# Fitting a helical minibinder to the strands of translation initiation factor 5A

A surface of strands and short loops asks two things of a binder: cover the exposed nonpolar side chains, and avoid burying their polar neighbors without partners. Here that surface belongs to translation initiation factor 5A from a Candidatus Bathyarchaeota archaeon, and the binder has 94 residues. Every complex is a computed model, and every binding outcome is a prediction drawn from such models.

Target sequence: MSYKISKVGDLREGSYAIVNDEPSEIVSIQKSKPGKHGSAKFRCVAVSLFDGRKQSFVSSTDQNIQIPIVDKRSGQVVSKGPGSVQLMDLETYEIFDVALPDKEEMANKLEAGKEVEYWNIMDRIKIQRVKN

Starting binder: GVKKLAKELAKLMKSLLKELLKSKKYKKIIEKMKSKDYKGVARKILVDAFIEVYQKNKSPKFKNYSSLSKKERAEIIRKAIDKRLDKLAKELKQ

Predicted complex (target, then binder):
Amino acid sequence: MSYKISKVGDLREGSYAIVNDEPSEIVSIQKSKPGKHGSAKFRCVAVSLFDGRKQSFVSSTDQNIQIPIVDKRSGQVVSKGPGSVQLMDLETYEIFDVALPDKEEMANKLEAGKEVEYWNIMDRIKIQRVKN
Amino acid sequence: GVKKLAKELAKLMKSLLKELLKSKKYKKIIEKMKSKDYKGVARKILVDAFIEVYQKNKSPKFKNYSSLSKKERAEIIRKAIDKRLDKLAKELKQ
Repeated sequence: MSYKISKVGDLREGSYAIVNDEPSEIVSIQKSKPGKHGSAKFRCVAVSLFDGRKQSFVSSTDQNIQIPIVDKRSGQVVSKGPGSVQLMDLETYEIFDVALPDKEEMANKLEAGKEVEYWNIMDRIKIQRVKN
Repeated sequence: GVKKLAKELAKLMKSLLKELLKSKKYKKIIEKMKSKDYKGVARKILVDAFIEVYQKNKSPKFKNYSSLSKKERAEIIRKAIDKRLDKLAKELKQ
């Protein structure tokens, strides 16, 4: 299961949520007072966990929202190719390819033997940092 | 197929970790290092040994590695682990 269901009213700044099919972090929440017949509403700004783009949405606090499961893992670089690296997960020893990070500084640090923290979110993988 | 080999590799790595954790040579090294991260150090040694073997035998020669028996593959990695243990032991002598 790659996500769980929660209520919009349970979101806080720093919460993760799936917004228009994009795993995102909630960076601001504005509450509005309820009308006579409605639940409170949240106006949220969310930033993509992958490309950093911002989205906003407004939803009733009673509405369901999908919360992505963020699996934070450790890996080691096995090899480096022209546009990707091959990682081995340090708990499962599974081996797989990951696209090089867009940030040149991080991409340059990646070499065989380097340990990384990576995130697996809905079967999408992002290298978060190079350890050491 | 490829998925079968990946599963076999994961099982092999787990088995080699168990061997390494029980090794008297490793136990002596970890005591001299005064490290409390018994499993973490062993994983690093194991994965570094695998990376060395993989780098020596990757494309175009990874095909040769995949044609070896399980026992032969395990022994190649064991030898690489032992070399790393010997190097660490030498470095820890004052």

Binder helices 1 and 3 lie against a patch formed by the target's V78, M88, L90 and Y93, bordered by Q76 and several glutamates. Each candidate is compared with the parent sequence, the best design so far. Replacements are always in the binder, and the residues named as their contacts belong to the target.

## The nonpolar patch

The first candidate is L9I/V47E/F50M/K58H. V47 sits against Q76, M88, L90 and Y93, and F50 against V78 and M88, while L9 grazes M88 and K58 grazes S79. Predicted affinity is far lower than the parent's. No reliable complex emerges. Burying a carboxylate at position 47 is a plausible cause, though it is not tested alone.

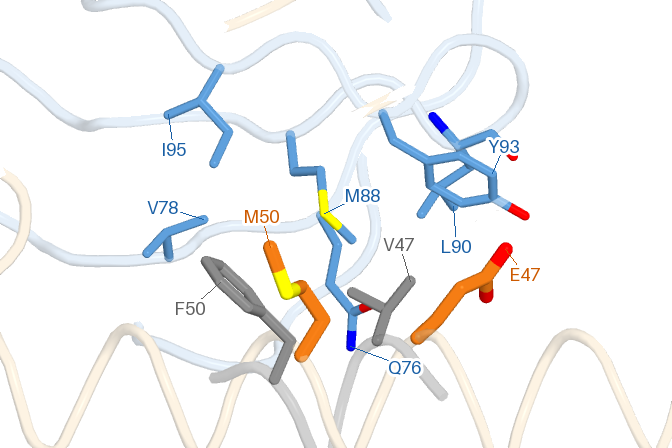
V47E and F50M near the target's V78, M88, L90 and Y93, with old side chains gray, new ones orange and target residues blue. Throughout, dashed lines are the polar contacts of just the one model drawn; the description keeps to bonds found in a majority of the models.

In A10Y/L17F/R43V/L46M, the original A10 and L46 rest on Y93, L17 brushes it, and R43 brushes L90 and Y93. These replacements sharply lower predicted affinity. The binder finds no dependable placement, perhaps because two added rings crowd the target's tyrosine.

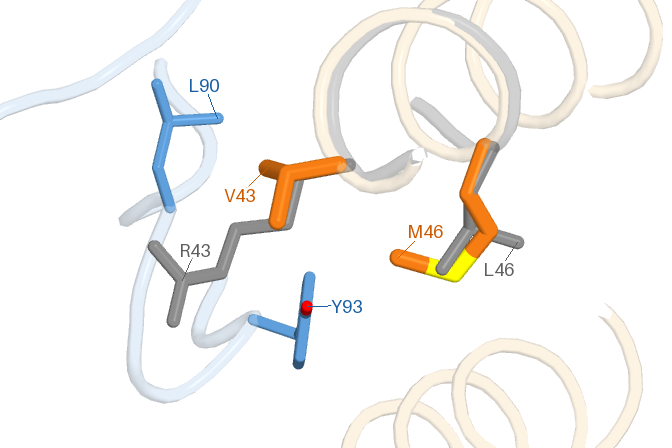
R43V and L46M near the target's L90 and Y93, overlaid on the parent's pose.

Next comes M13K/I51V/Y54L. M13 covers M88 and Y93, I51 meets Q76 and V78, and Y54 lies on V78 and hydrogen-bonds to Q86. The predicted change in binding is a large decrease. The model cannot settle on a complex; a charge at position 13 may suit the nonpolar patch poorly.

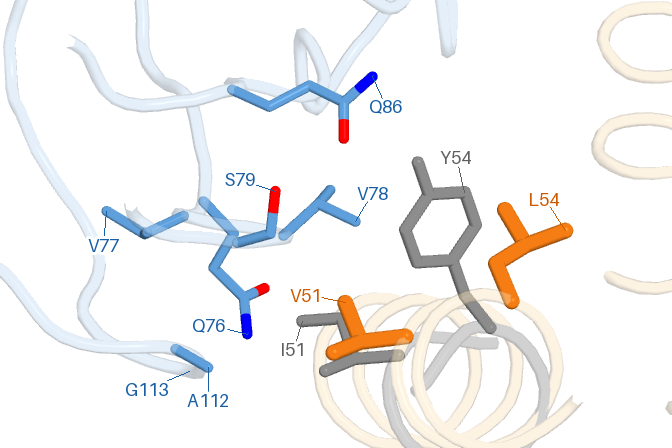
I51V and Y54L near the target's Q76, V78 and Q86, overlaid on the parent's pose.

## The polar border

A6K/K7R/Y54L pairs the same tyrosine replacement with changes at two residues lacking steady contacts. Under this combination, predicted binding is better, and it becomes the parent sequence. K6 lies along I95 and hydrogen-bonds to its backbone, while R7 remains unengaged. L54 only skims V78 and gives up the bond to Q86, and binder Q55 loses its bond to the V78 backbone. The new reach to I95 may outweigh these losses, and Y54L alone seems unlikely to explain the previous result.

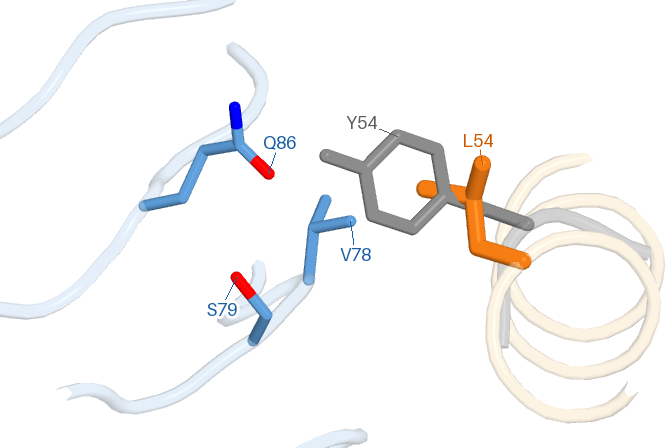
Y54L beside the target's V78, S79 and Q86.

A10K/L17E/K39V/D48S changes two neighbors of Y93, the unengaged K39, and D48, which hydrogen-bonds to Q76. The combination is predicted to enhance affinity and is carried forward as the parent sequence. K10 lies across Y93 and E94, forming a salt bridge with the latter. E17 hydrogen-bonds to Y93, S48 keeps the bond to Q76, and V39 stays unengaged. Elsewhere, binder R43 meets E91 and K44 gains L90 and a salt bridge to E115, although L9 leaves I95. Better charge matching along the acidic border probably helps, but no single replacement can be credited.

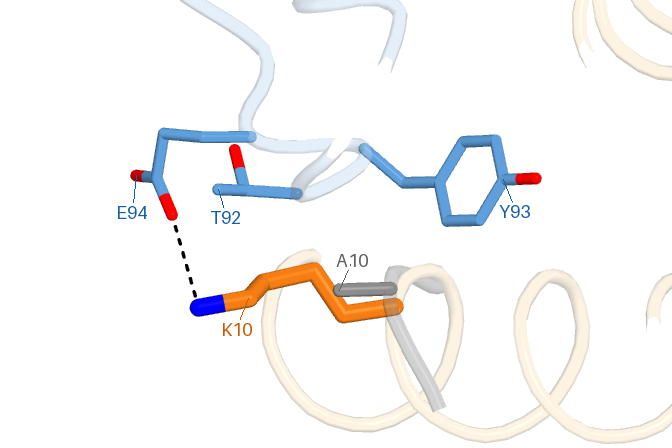
A10K beside the target's T92, Y93 and E94.

Now consider R43K/S48Y/Q55K/K61F. R43 rests on E91, S48 bonds to Q76, Q55 again bonds to the V78 backbone in this parent, and K61 has no steady partner. Affinity appears lower in the prediction. K43, Y48 and K55 make only glancing contacts, and F61 makes no steady one. Losing both hydrogen bonds is a likely cost.

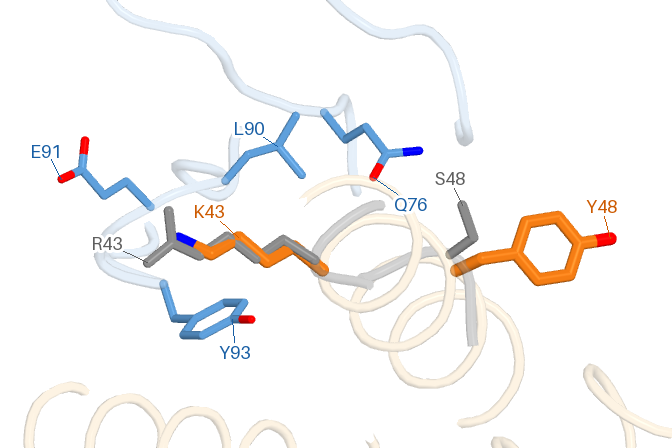
R43K and S48Y near the target's Q76, L90, E91 and Y93.

## Outlying positions and the rim near E94

I30A/K61D/R73Q alters three residues with no lasting target contact. It leaves predicted affinity about unchanged, and the parent stays. The new side chains are equally unengaged, which probably explains the tolerance.

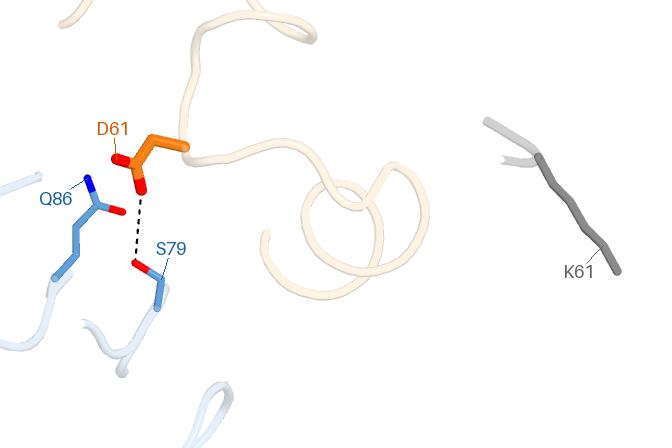
K61D with the target's S79 and Q86, the parent overlaid on the candidate's pose.

K10I/S23D/P60L/D86K replaces the lysine that lies on Y93 and pairs with E94, plus three residues without steady contacts. The predicted change in binding is negligible, so the parent is kept. I10 still covers Y93 and E94, while binder I51 gains Q76 and Q55 gains A112. The salt bridge seems dispensable here, possibly because packing compensates.

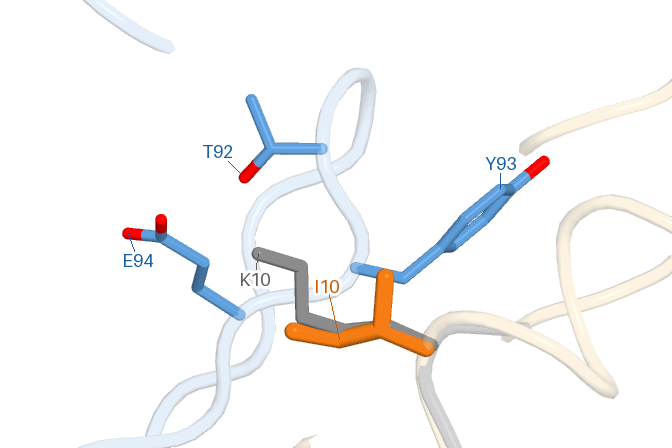
K10I beside the target's T92, Y93 and E94.

K10I/E17R/R43F/L54V repeats that replacement and also changes E17, bonded to Y93, R43, resting on E91, and L54, skimming V78. Under these changes, predicted binding is much worse. No credible complex forms. Since I10 was tolerated before, suspicion falls on the others, particularly the charge reversal at 17 and the loss of arginine beside the target's E91.

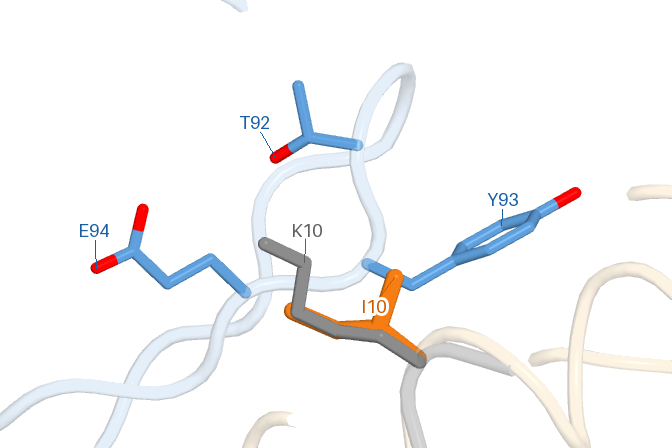
K10I, in this combination, near the target's T92, Y93 and E94.

## Around Y93 and L90

In M13Y/L46H/S48Q, the outgoing M13 and L46 both press on Y93, and S48 bonds to Q76. The set is predicted to be strongly affinity-reducing. The binder adopts a different pose: Y13 touches M88 and Y93 and bonds to Q76, Q48 lies on V78 and bonds to its backbone, and H46 loses steady contact. These new bonds apparently cannot make up for the original fit.

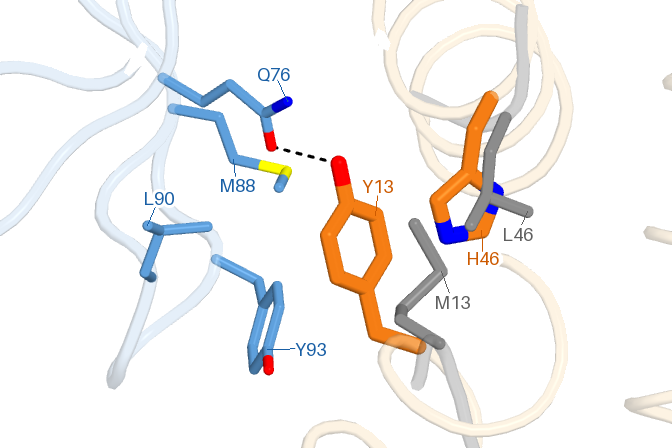
M13Y and L46H near the target's Q76, M88, L90 and Y93, with the parent overlaid on the candidate's pose.

L9W/M13E/K14R changes L9, now seated on M88, and two residues lying against Y93. Modelled affinity falls far below the parent's. No placement is trustworthy. A bulky indole and a charge within the nonpolar patch could each be responsible.

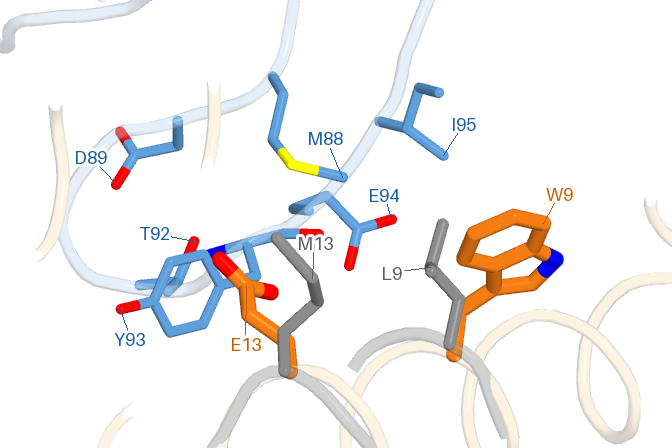
L9W and M13E near the target's M88, Y93 and I95, overlaid on the parent's pose.

E17N/R43H/K44L replaces the partners of Y93 and E91, along with the lysine that covers L90 and pairs with E115. This greatly lowers predicted affinity. The complex is left uncertain, plausibly because two positive charges vanish from beside the target's glutamates.

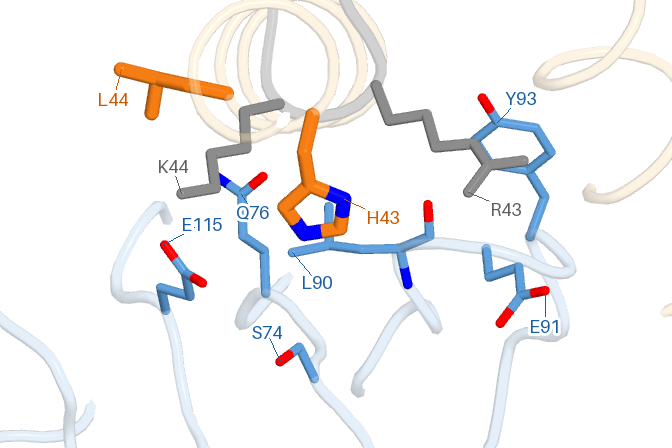
R43H and K44L near the target's L90, E91 and E115, overlaid on the parent's pose.

K6F/M13W/K44T changes the contacts with I95, Y93, and L90 and E115, respectively. The predicted effect on binding is a steep decrease. No convincing pose results. Phenylalanine cannot offer lysine's side-chain hydrogen bond, threonine cannot form its salt bridge, and tryptophan may be too large.

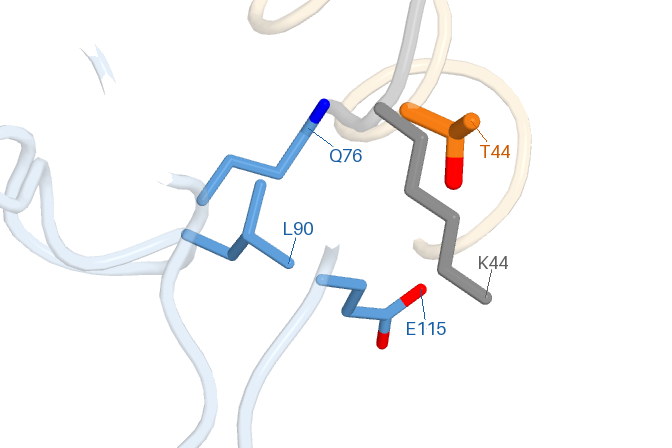
K44T near the target's Q76, L90 and E115, overlaid on the parent's pose.

M13F/K44V/V47A again changes the residues against Y93 and E115, together with the valine amid Q76, M88, L90 and Y93. Under this trio, binding is expected to be far worse. The model gives no firm arrangement. Alanine may leave a cavity at the center, compounding the lost charge at 44.

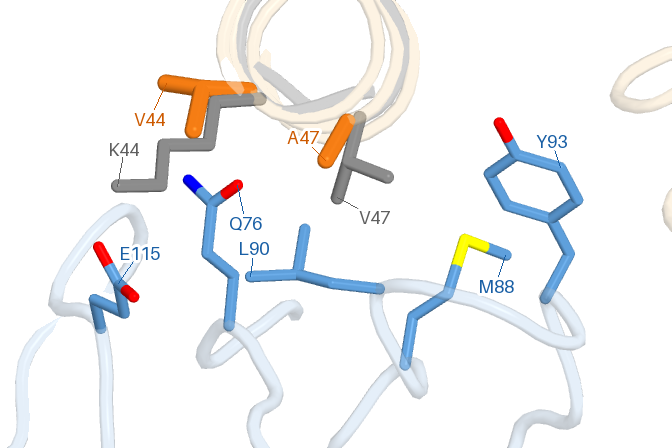
V47A and K44V near the target's M88, L90, Y93 and E115, overlaid on the parent's pose.

## The span from V78 to I95

In L9M/K14E/K44Q/I51M, the original residues touch M88, Y93, L90 and E115, and V78, respectively. The set is predicted to reduce affinity greatly. E14 and M51 keep their partners, M9 moves to I95, and Q44 merely grazes Q76, L90 and E115. Binder K6 and S48 also lose their hydrogen bonds. Packing largely survives, so the missing polar links are a likely explanation.

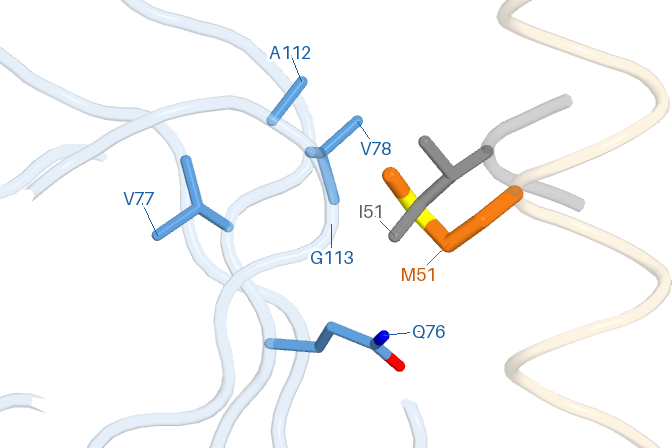
I51M near the target's Q76, V78 and A112.

K6M/M13F/R43N replaces the residues meeting I95, Y93 and E91. Computed affinity is much lower than the parent's. No reliable complex appears. Methionine keeps roughly lysine's length without its hydrogen-bonding tip, which may matter, but the other changes confound that reading.

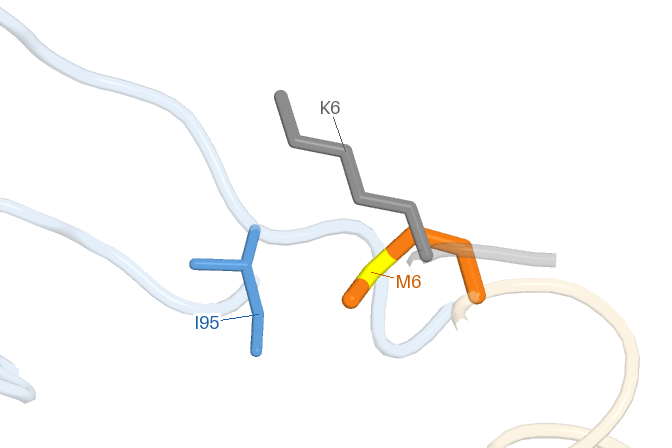
K6M beside the target's I95.

K14F/K44H/V47Y changes the lysine on Y93, the lysine on L90 and E115, and the central valine. It lowers predicted affinity severely. The binder has no well-defined position, perhaps because tyrosine overfills the space that valine occupies.

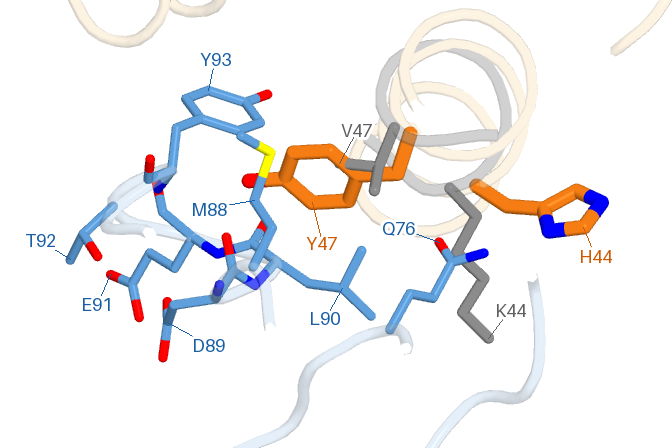
V47Y and K44H near the target's Q76, M88, L90 and Y93, overlaid on the parent's pose.

## What the site asks of a binder

The best design combines A6K/K7R/Y54L with A10K/L17E/K39V/D48S. It is predicted to bind far better than the start, with a confidently modelled interface.

Final binder: GVKKLKRELKKLMKSLEKELLKSKKYKKIIEKMKSKDYVGVARKILVSAFIEVLQKNKSPKFKNYSSLSKKERAEIIRKAIDKRLDKLAKELKQ

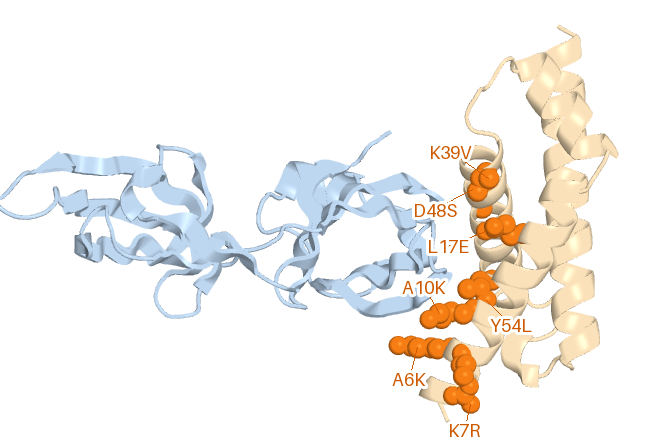
The final complex, with the target pale blue, the binder pale orange and side chains that differ from the start as orange spheres.

The predictions favor a closely fitted nonpolar center: binder V47 amid the target's M88, L90 and Y93, M13 and L46 on Y93, L9 and F50 on M88, and I51 on V78. Around it they favor long, basic side chains, with K6 reaching the target's I95 backbone, K14 along Y93, R43 beside E91 and K44 paired with E115. Position 10 accepts lysine or isoleucine across Y93 and E94. Binder E17, S48 and Q55 supply hydrogen bonds to the target's Y93, Q76 and V78 backbone.

The predictions disfavor charges or aromatic rings at binder positions 13 and 47, bulky residues at 48, and removal of the basic side chains at 6, 43 and 44. Because the replacements come in groups, these preferences are inferences from combinations rather than isolated effects.